The binder, a nanobody, covered a patch of strands, loops and a short helix on a cupin type-2 domain-containing protein from Corallococcus. Every structure and binding effect described here was computed, not measured.

Target sequence: MARAIIKKASEADERRPFVSHGEASILNLGALSIGRGYFEPGWQWSKHVKPIAGTETCEVVHTLSVLSGRMHIQMKDGQEVDLEPGDVAFIPSGHDAWVVGNEPCRVVDFTGAEDYAVARAGKEEPEQPSLQ

Starting nanobody: QVQLVESGGGLVQPGGSLRLSCAASGFTLSDYIMGWYRQAPGKQRELVARFINEDDKDYADSVKGRFTISGDNAKNTVYLQMNSLKPEDTAVYYCNAVRKDPKRSIFDWFYWGQGTQVTVSS

Co-folded model of the target and the binder:
């Protein structure tokens, strides 16, 4: 039988620092992994992640919940979005982003959860990939 | 599981040479853009060299002509040959991998190694 697994953000299994001003991290919870994002004031994707990614915009799709702080998303197609604590958001590929204000922004990223929800809509038990 | 393990750092005199290695496991080298970054005390992590393939490599201006990045697909390893080292090259050097065709998740986007210290001093 599976046991309860509890982890603090400081106990991340993988850390993926940006060039500065923050990091993404991975928390493995058995069959499921969760991403966390930590973004300091002054963080901007095109300043602090683009040098790593090498693309014009962030091409990663995010499904995320904002835990604290505020962030602005600028989509390639011109859409502008402000994220606040408590928001749950789907952010398509093709964006820039930056922290708004003087407080760090913290998020939980769980993009894989959308595939589970789609499978519930009338299919047999969903097949989920193994997470490592 | 993806892992990047750096080796080859150390203490060297100005004008000397070092060769850094980054052994990758858990993925095929050619599916990723491999790179070397460095971070000196009080500075942000900066790009040193990027290896897209044998015909497509980038270098920071400060290292052009002195550093050479190369890959060995058979060994799943990327190298950084550092010649004519200067005190300002002193930093922790990090191997990096960025997926060429990014997934829709942060779980398989980019990875860092643990870092290897390079110290250039007499």
């Amino acid at each position: 039988m599976a046991r309860a697994i509890i982890k603090k953000a400081s106990e991340a299994d993988e850390r993926r620092p940006f060039v500065s001003h923050g990091e993404a991290s991975i928390l493995n919870l058995g069959a499921l992994s969760i991403g966390r994002g930590y973004f300091e004031p002054g963080w901007q994707w095109s300043k602090h992640v683009k040098p790593i990614a090498g693309t014009e915009t962030c091409e990663v799709v995010h499904t995320l919940s904002v835990l604290s702080g505020r962030m602005h998303i600028q989509m390639k197609d011109g859409q502008e979005v402000d994220l606040e604590p408590g928001d749950v958001a789907f952010i398509p590929s093709g964006h820039d982003a930056w922290v708004v204000g003087n407080e760090p922004c913290r998020v939980v990223d769980f993009t894989g959860a959308e595939d589970y929800a789609v499978a519930r809509a009338g299919k047999e038990e969903p097949e989920q990939p193994s997470l490592q | 599981q993806v892992q990047l393990v750096e080796s080859g750092g150390g203490l060297v005199q100005p004008g000397g040479s070092l060769r850094l290695s980054c052994a990758a496991s858990g993925f095929t080298l050619s599916d990723y853009i491999m790179g070397w970054y460095r971070q000196a005390p009080g500075k942000q992590r900066e790009l040193v060299a990027r290896f897209i393939n044998e015909d497509d490599k980038d270098y920071a201006d400060s290292v052009k002509g002195r550093f050479t990045i190369s890959g060995d697909n058979a060994k799943n390893t990327v190298y950084l040959q550092m010649n004519s080292l200067k005190p300002e090259d002193t930093a922790v050097y990090y191997c990096n991998a960025v997926r060429k065709d990014p997934k829709r998740s942060i779980f398989d986007w980019f990875y860092w190694g643990q870092g290897t210290q390079v110290t250039v001093s007499s």

Numbering runs sequentially along each chain, not by an antibody scheme. At the start, the binder's CDR3 loop lay against the target's Arg16, Ile26 and Ile52. Its framework residues Gln44, Arg45 and Trp112 hydrogen-bonded along the target's Pro17 to Ser20. Each mutant was made from, and compared with, the best design so far, called the incumbent.

V98R replaced a CDR3 valine that rested on the target's Ile52. The prediction marked it as probably a worse binder, and no reliable complex emerged. A long, charged side chain presumably suited this hydrocarbon contact less well than compact valine. The starting design remained the incumbent.

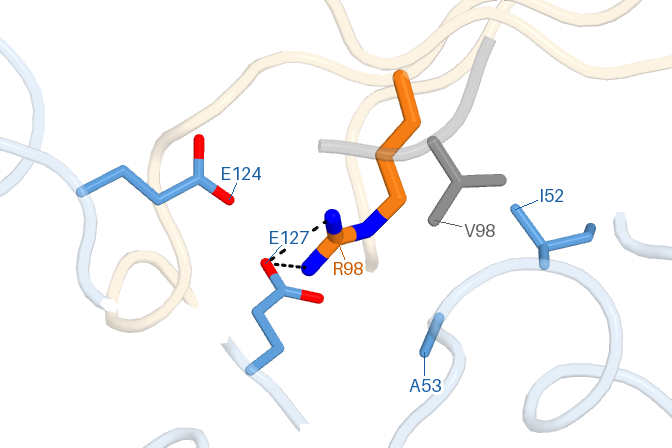
V98R near the target's Ile52 and Ala53, with the old side chain gray, the new one orange and target residues blue. The close-ups each come from a single predicted structure, whose polar contacts are dashed; the text counts only contacts that most of the models share.

P102A changed a CDR3 proline that had no lasting contact with the target. Modeling suggested that it loosened binding, and gave no dependable pose. Proline restricts the backbone, so it may have helped shape the loop, a loss alanine did nothing to offset. The edit was dropped.

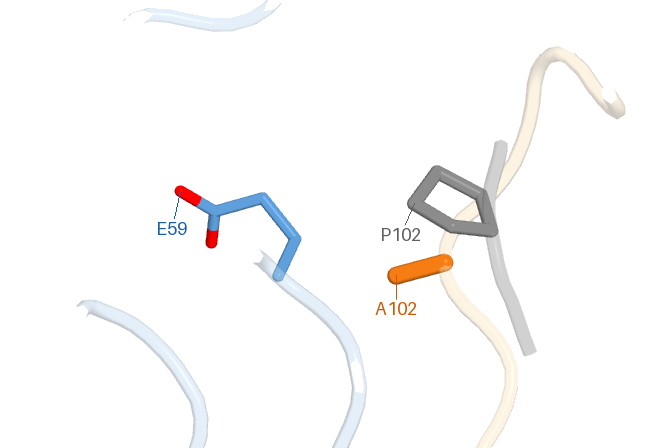
P102A beside the target's Glu59.

P102F put an aromatic ring at the same position. It was predicted to be a setback, again without a trustworthy pose. Added hydrophobic bulk apparently could not make up for the proline either, and the incumbent stood.

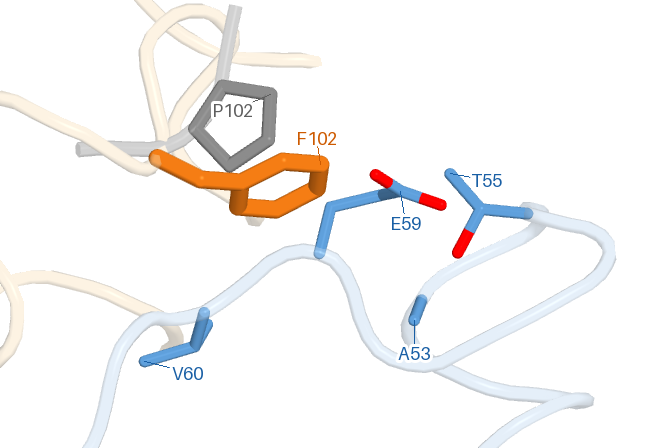
P102F near the target's Ala53, Thr55, Glu59 and Val60.

P102R+D108F+Y111D altered that proline, an aspartate that grazed the target's Arg16, and a tyrosine packed against Arg16. In this mutant, the binder's predicted hold was far stronger, and it became the incumbent.

The binder settled into a shifted pose. Arg102 hydrogen-bonded to the backbone of the target's Ala53, Phe108 covered its Ala53 and Val60, and Asp111 met its Pro17. The backbone hydrogen bonds from binder Ile106 and Phe107 to the target's Arg16 gave way to one from Trp109. Binder Lys103 reached the target's Glu59, and Phe107 exchanged the target's Ser33 for Gly35. A ring on nonpolar surface and an acid beside an arginine-bearing strand both made chemical sense, but no edit could be credited alone.

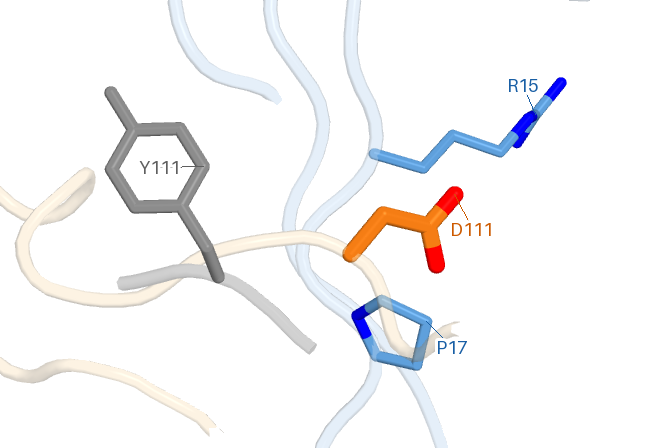
Y111D near the target's Arg15 and Pro17, with the old binder laid onto the new pose.

F107L replaced the ring lying on the target's Ile26 and Gly35. The computed verdict was a probably weaker binder. Leucine kept Ile26 but touched Arg16 instead of Gly35, while the binder's Arg50 gained a hydrogen bond to the backbone of the target's Ile52. These exchanges did not clearly explain the decline. Phe107 was retained.

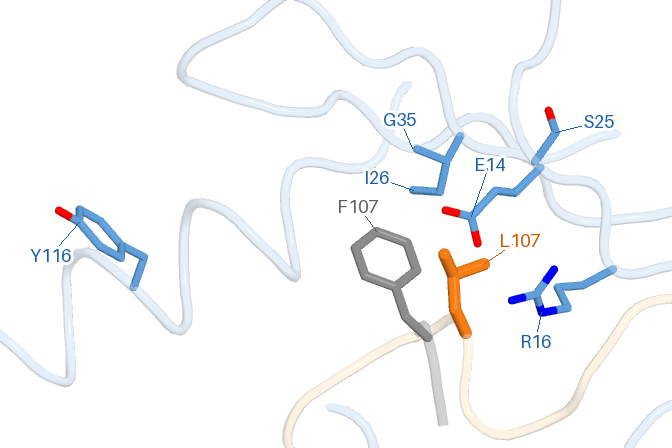
F107L among the target's Arg16, Ile26 and Gly35.

D111E lengthened the aspartate that sat against the target's Pro17. The model indicated much looser binding and could not place the binder with confidence. Because the charge was unchanged, the likely fault was geometry: an extra methylene may have carried the carboxylate out of position. Asp111 stayed.

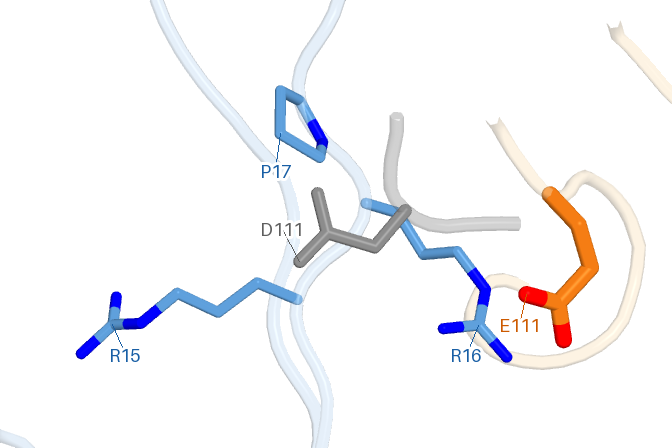
D111E near the target's Arg15, Arg16 and Pro17, with the mutant laid onto the earlier pose.

R102Q+K103Q+I106D changed the residues touching, respectively, the target's Ala53, its Glu59, and its Val60 and Asp109. The combination was likely a large setback in predicted binding, and no credible pose remained. It removed positive charges and added an acid where the target already carried acids, so repulsion was plausible, though the blame could not be divided. The mutant was discarded.

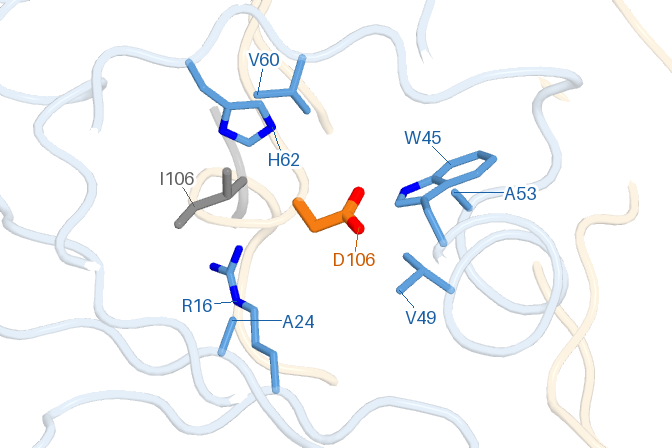
I106D near the target's Arg16, Val60 and His62.

R99N+I106W replaced an arginine with no steady target contact and the isoleucine on the target's Val60 and Asp109. Here the computed hold was stronger, and both edits entered the incumbent. Asn99 stayed clear of the target, whereas Trp106 spread across its Ala24, Phe39, His62 and Asp109. The broad indole probably filled space that isoleucine left open, although an indirect contribution from Asn99 could not be excluded.

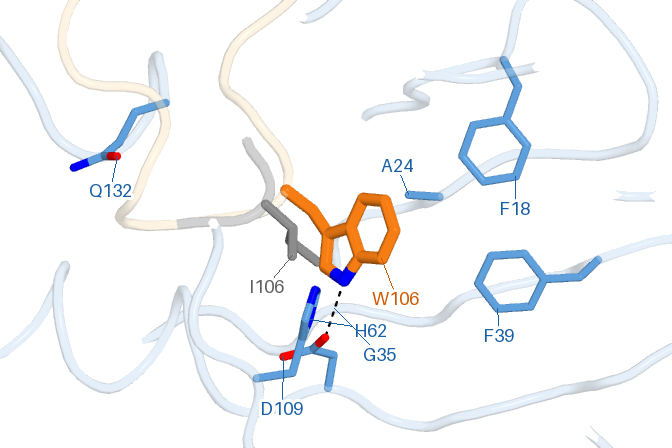
I106W among the target's Ala24, Phe39, His62 and Asp109.

L29F changed a CDR1 leucine that did not consistently touch the target. It was predicted to be probably a better binder and was carried forward. Phe29 made no steady contact either, so the interface offered no explanation. Improved packing within the nanobody was one possibility.

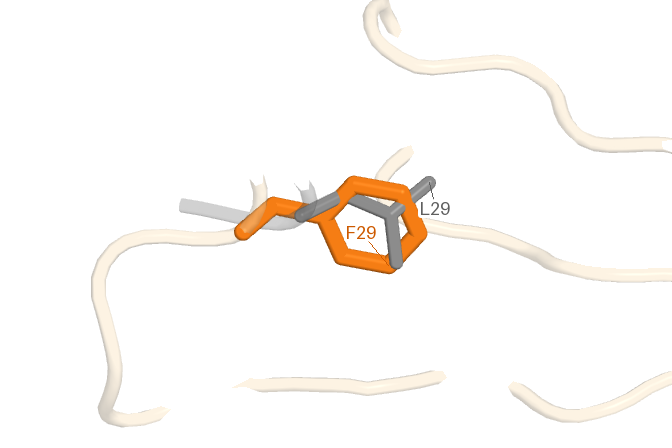
L29F, with no target residue close enough to be drawn.

R104E reversed the charge of a CDR3 residue that had no regular partner on the target. The modeled complex suggested that binding loosened greatly. Glu104 also lacked a partner, leaving the contacts uninformative. Electrostatics can act without touching, however, and acidic target residues such as Glu59 and Asp109 may have favored a positively charged loop. Arg104 was kept.

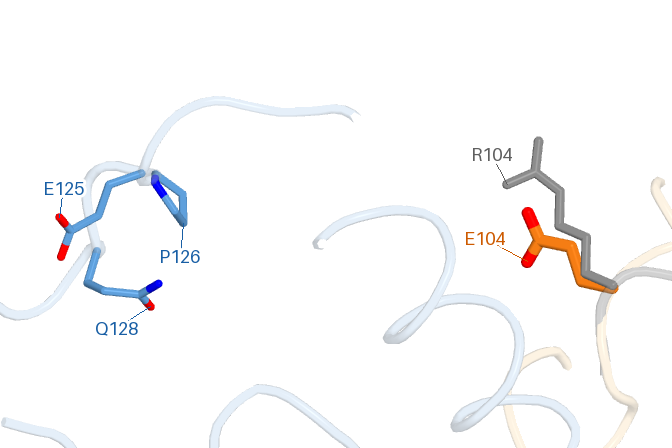
R104E near the target's Glu125, Pro126 and Gln128.

F107T put a small, polar side chain in place of the ring on the target's Ile26 and Gly35. By prediction it was likely a wash, and the incumbent was unchanged. Thr107 held on to Ile26 alone, while the binder's Arg104 formed a salt bridge with the target's Asp115, perhaps in compensation. Since threonine was tolerated where leucine was not, neither size nor hydrophobicity alone accounted for this position.

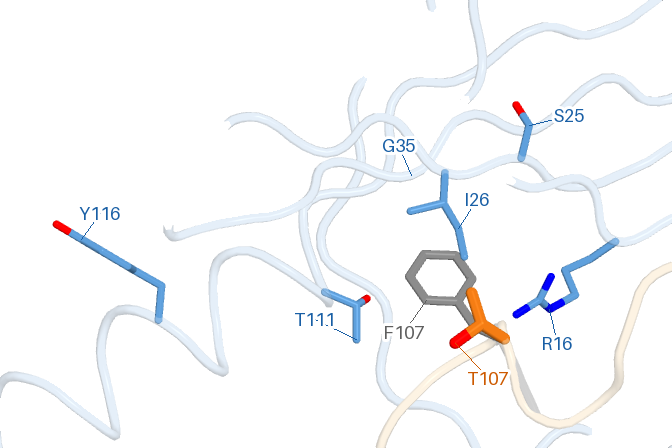
F107T near the target's Ile26, Gly35 and Thr111.

R50P+V98N changed the CDR2 arginine that hydrogen-bonded to the backbone of the target's Pro51, along with the valine on its Ile52. The mutant's predicted hold was far weaker, with no convincing complex, and it was set aside. Proline could not donate that hydrogen bond and may have distorted the binder's backbone, while asparagine brought polarity to a nonpolar contact. Either could have undermined the grip on the helix.

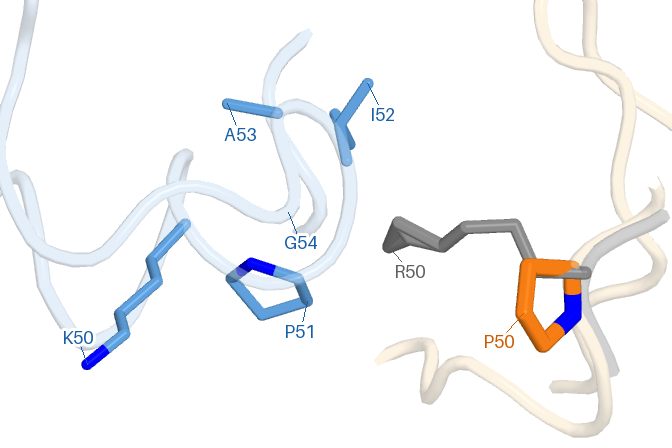
R50P near the target's Pro51 and Ile52, with the mutant laid onto the earlier pose.

R102Q+F107W+F110G altered the arginine on the target's Ala53 and Thr55, the ring on its Ile26 and Gly35, and a phenylalanine that only brushed its Arg15 and Arg16. The calculation pointed to a much worse binder, whose pose was unresolved. Lost charge, crowding by tryptophan and added flexibility from glycine were all possible causes. None of the edits was kept.

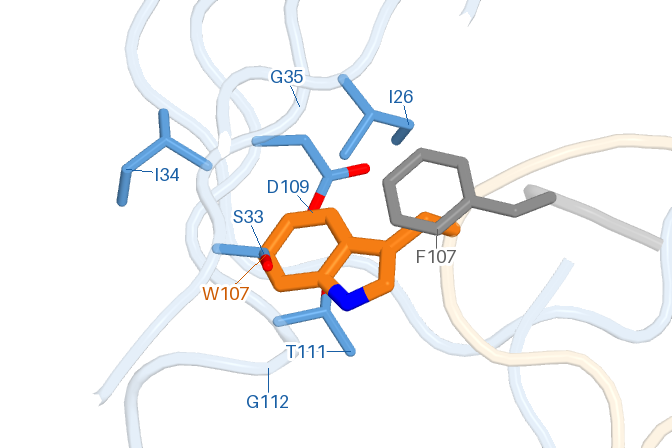
F107W among the target's Ile26, Ser33, Gly35 and Thr111.

R104S+W106F+F110Q changed the unpartnered Arg104, the lightly engaged Phe110, and the tryptophan then covering the target's Ala24, Arg36, Gly37, His62 and Asp109. Modeling suggested a steep loss of binding and yielded no reliable arrangement. A smaller ring may have underfilled the tryptophan's site, but the loop also lost a charge and another aromatic group. The incumbent stood.

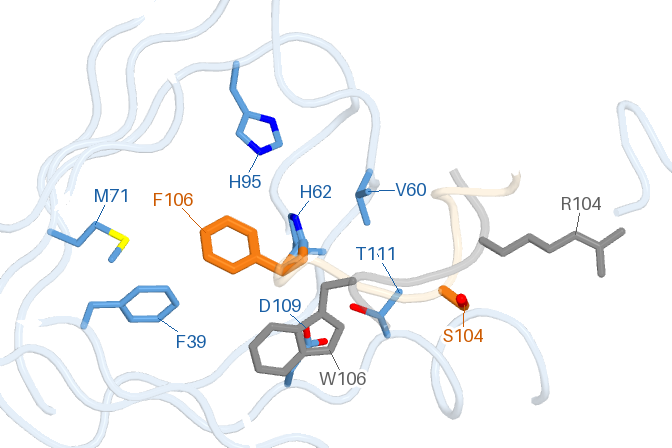
W106F and R104S, with the target's Phe39, Val60, His62 and Asp109.

R104Y+F107E+F110Y again replaced Arg104 and Phe110, this time with the ring on the target's Ile26 and Gly35. This was predicted to be a major setback, and no pose could be trusted. Glutamate would have been a poor partner for the hydrocarbon of Ile26, and the loop once more became less positive, though the effects were inseparable. The mutant was not adopted.

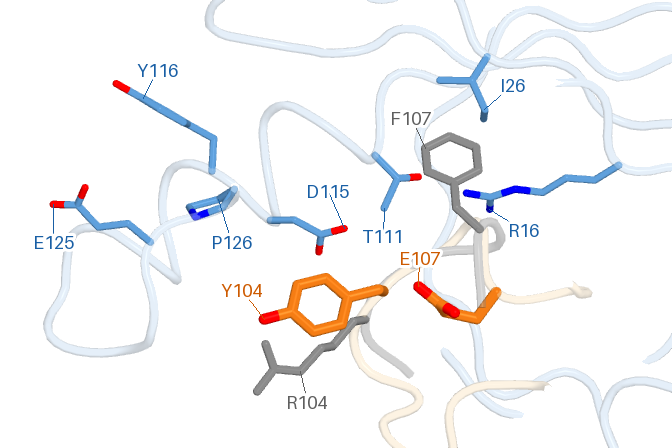
R104Y and F107E, with the target's Arg16, Ile26, Asp115 and Glu125.

R102K+F107Y+W109L changed the arginine on the target's Ala53 and Thr55, the ring on its Ile26 and Gly35, and Trp109. That tryptophan packed against the target's Arg16, Pro17, Phe18 and Ile52 and hydrogen-bonded to Arg16 and Pro17. The modeled hold was weaker, so the incumbent remained.

Lys102 preserved the hydrogen bond to the target's Ala53, and Tyr107 lay on its Ile26 and Ser33, but Leu109 merely skimmed its Ala53 and Val60. The pose shifted, pulling Phe108 off its patch and breaking Asp111's backbone bond to the target's Arg15. Binder Phe110 and Tyr37 gained hydrogen bonds to the target's Arg16 and Pro51, respectively. Loss of the indole was a plausible cause, but was not tested alone.

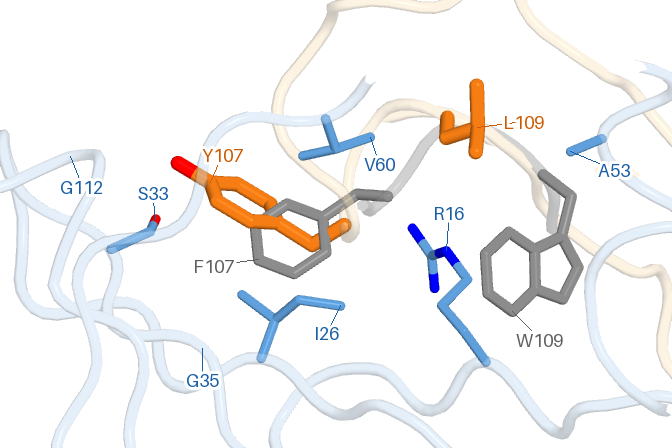
F107Y and W109L, with the target's Arg16, Ile26, Ser33, Ala53 and Val60.

The best design overall carried L29F+R99N+P102R+I106W+D108F+Y111D. It was predicted to bind far better than the start, with a confidently modeled interface.

Final nanobody: QVQLVESGGGLVQPGGSLRLSCAASGFTFSDYIMGWYRQAPGKQRELVARFINEDDKDYADSVKGRFTISGDNAKNTVYLQMNSLKPEDTAVYYCNAVNKDRKRSWFFWFDWGQGTQVTVSS

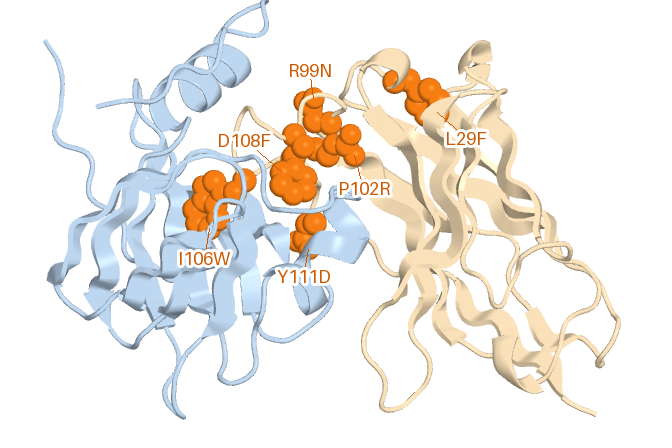
The final complex, with the target pale blue, the binder pale orange and side chains that differ from the start as orange spheres.

The predictions favored a CDR3 with large aromatic side chains: Trp106 over the target's strands around Ala24 and His62, Phe108 on its Ala53 and Val60, and Trp109 between its Arg16 to Phe18 and Ile52. Position 107 accepted phenylalanine or threonine against the target's Ile26. The best model also had compact, nonpolar Val98 on the target's Ile52, Arg102 and Arg50 donating hydrogen bonds to its helix backbone, and short, acidic Asp111 in a salt bridge with its Arg15. Framework residues Gln44, Arg45 and Trp112 held the target's Pro17 to Ser20, while Phe29 helped without touching.

The clearest things to avoid, from edits tested alone, were arginine at 98, alanine or phenylalanine at 102, glutamate at 104 or 111, and leucine at 107. More tentatively, the combined edits favored keeping both CDR3 tryptophans and the positive charges at binder positions 102 to 104.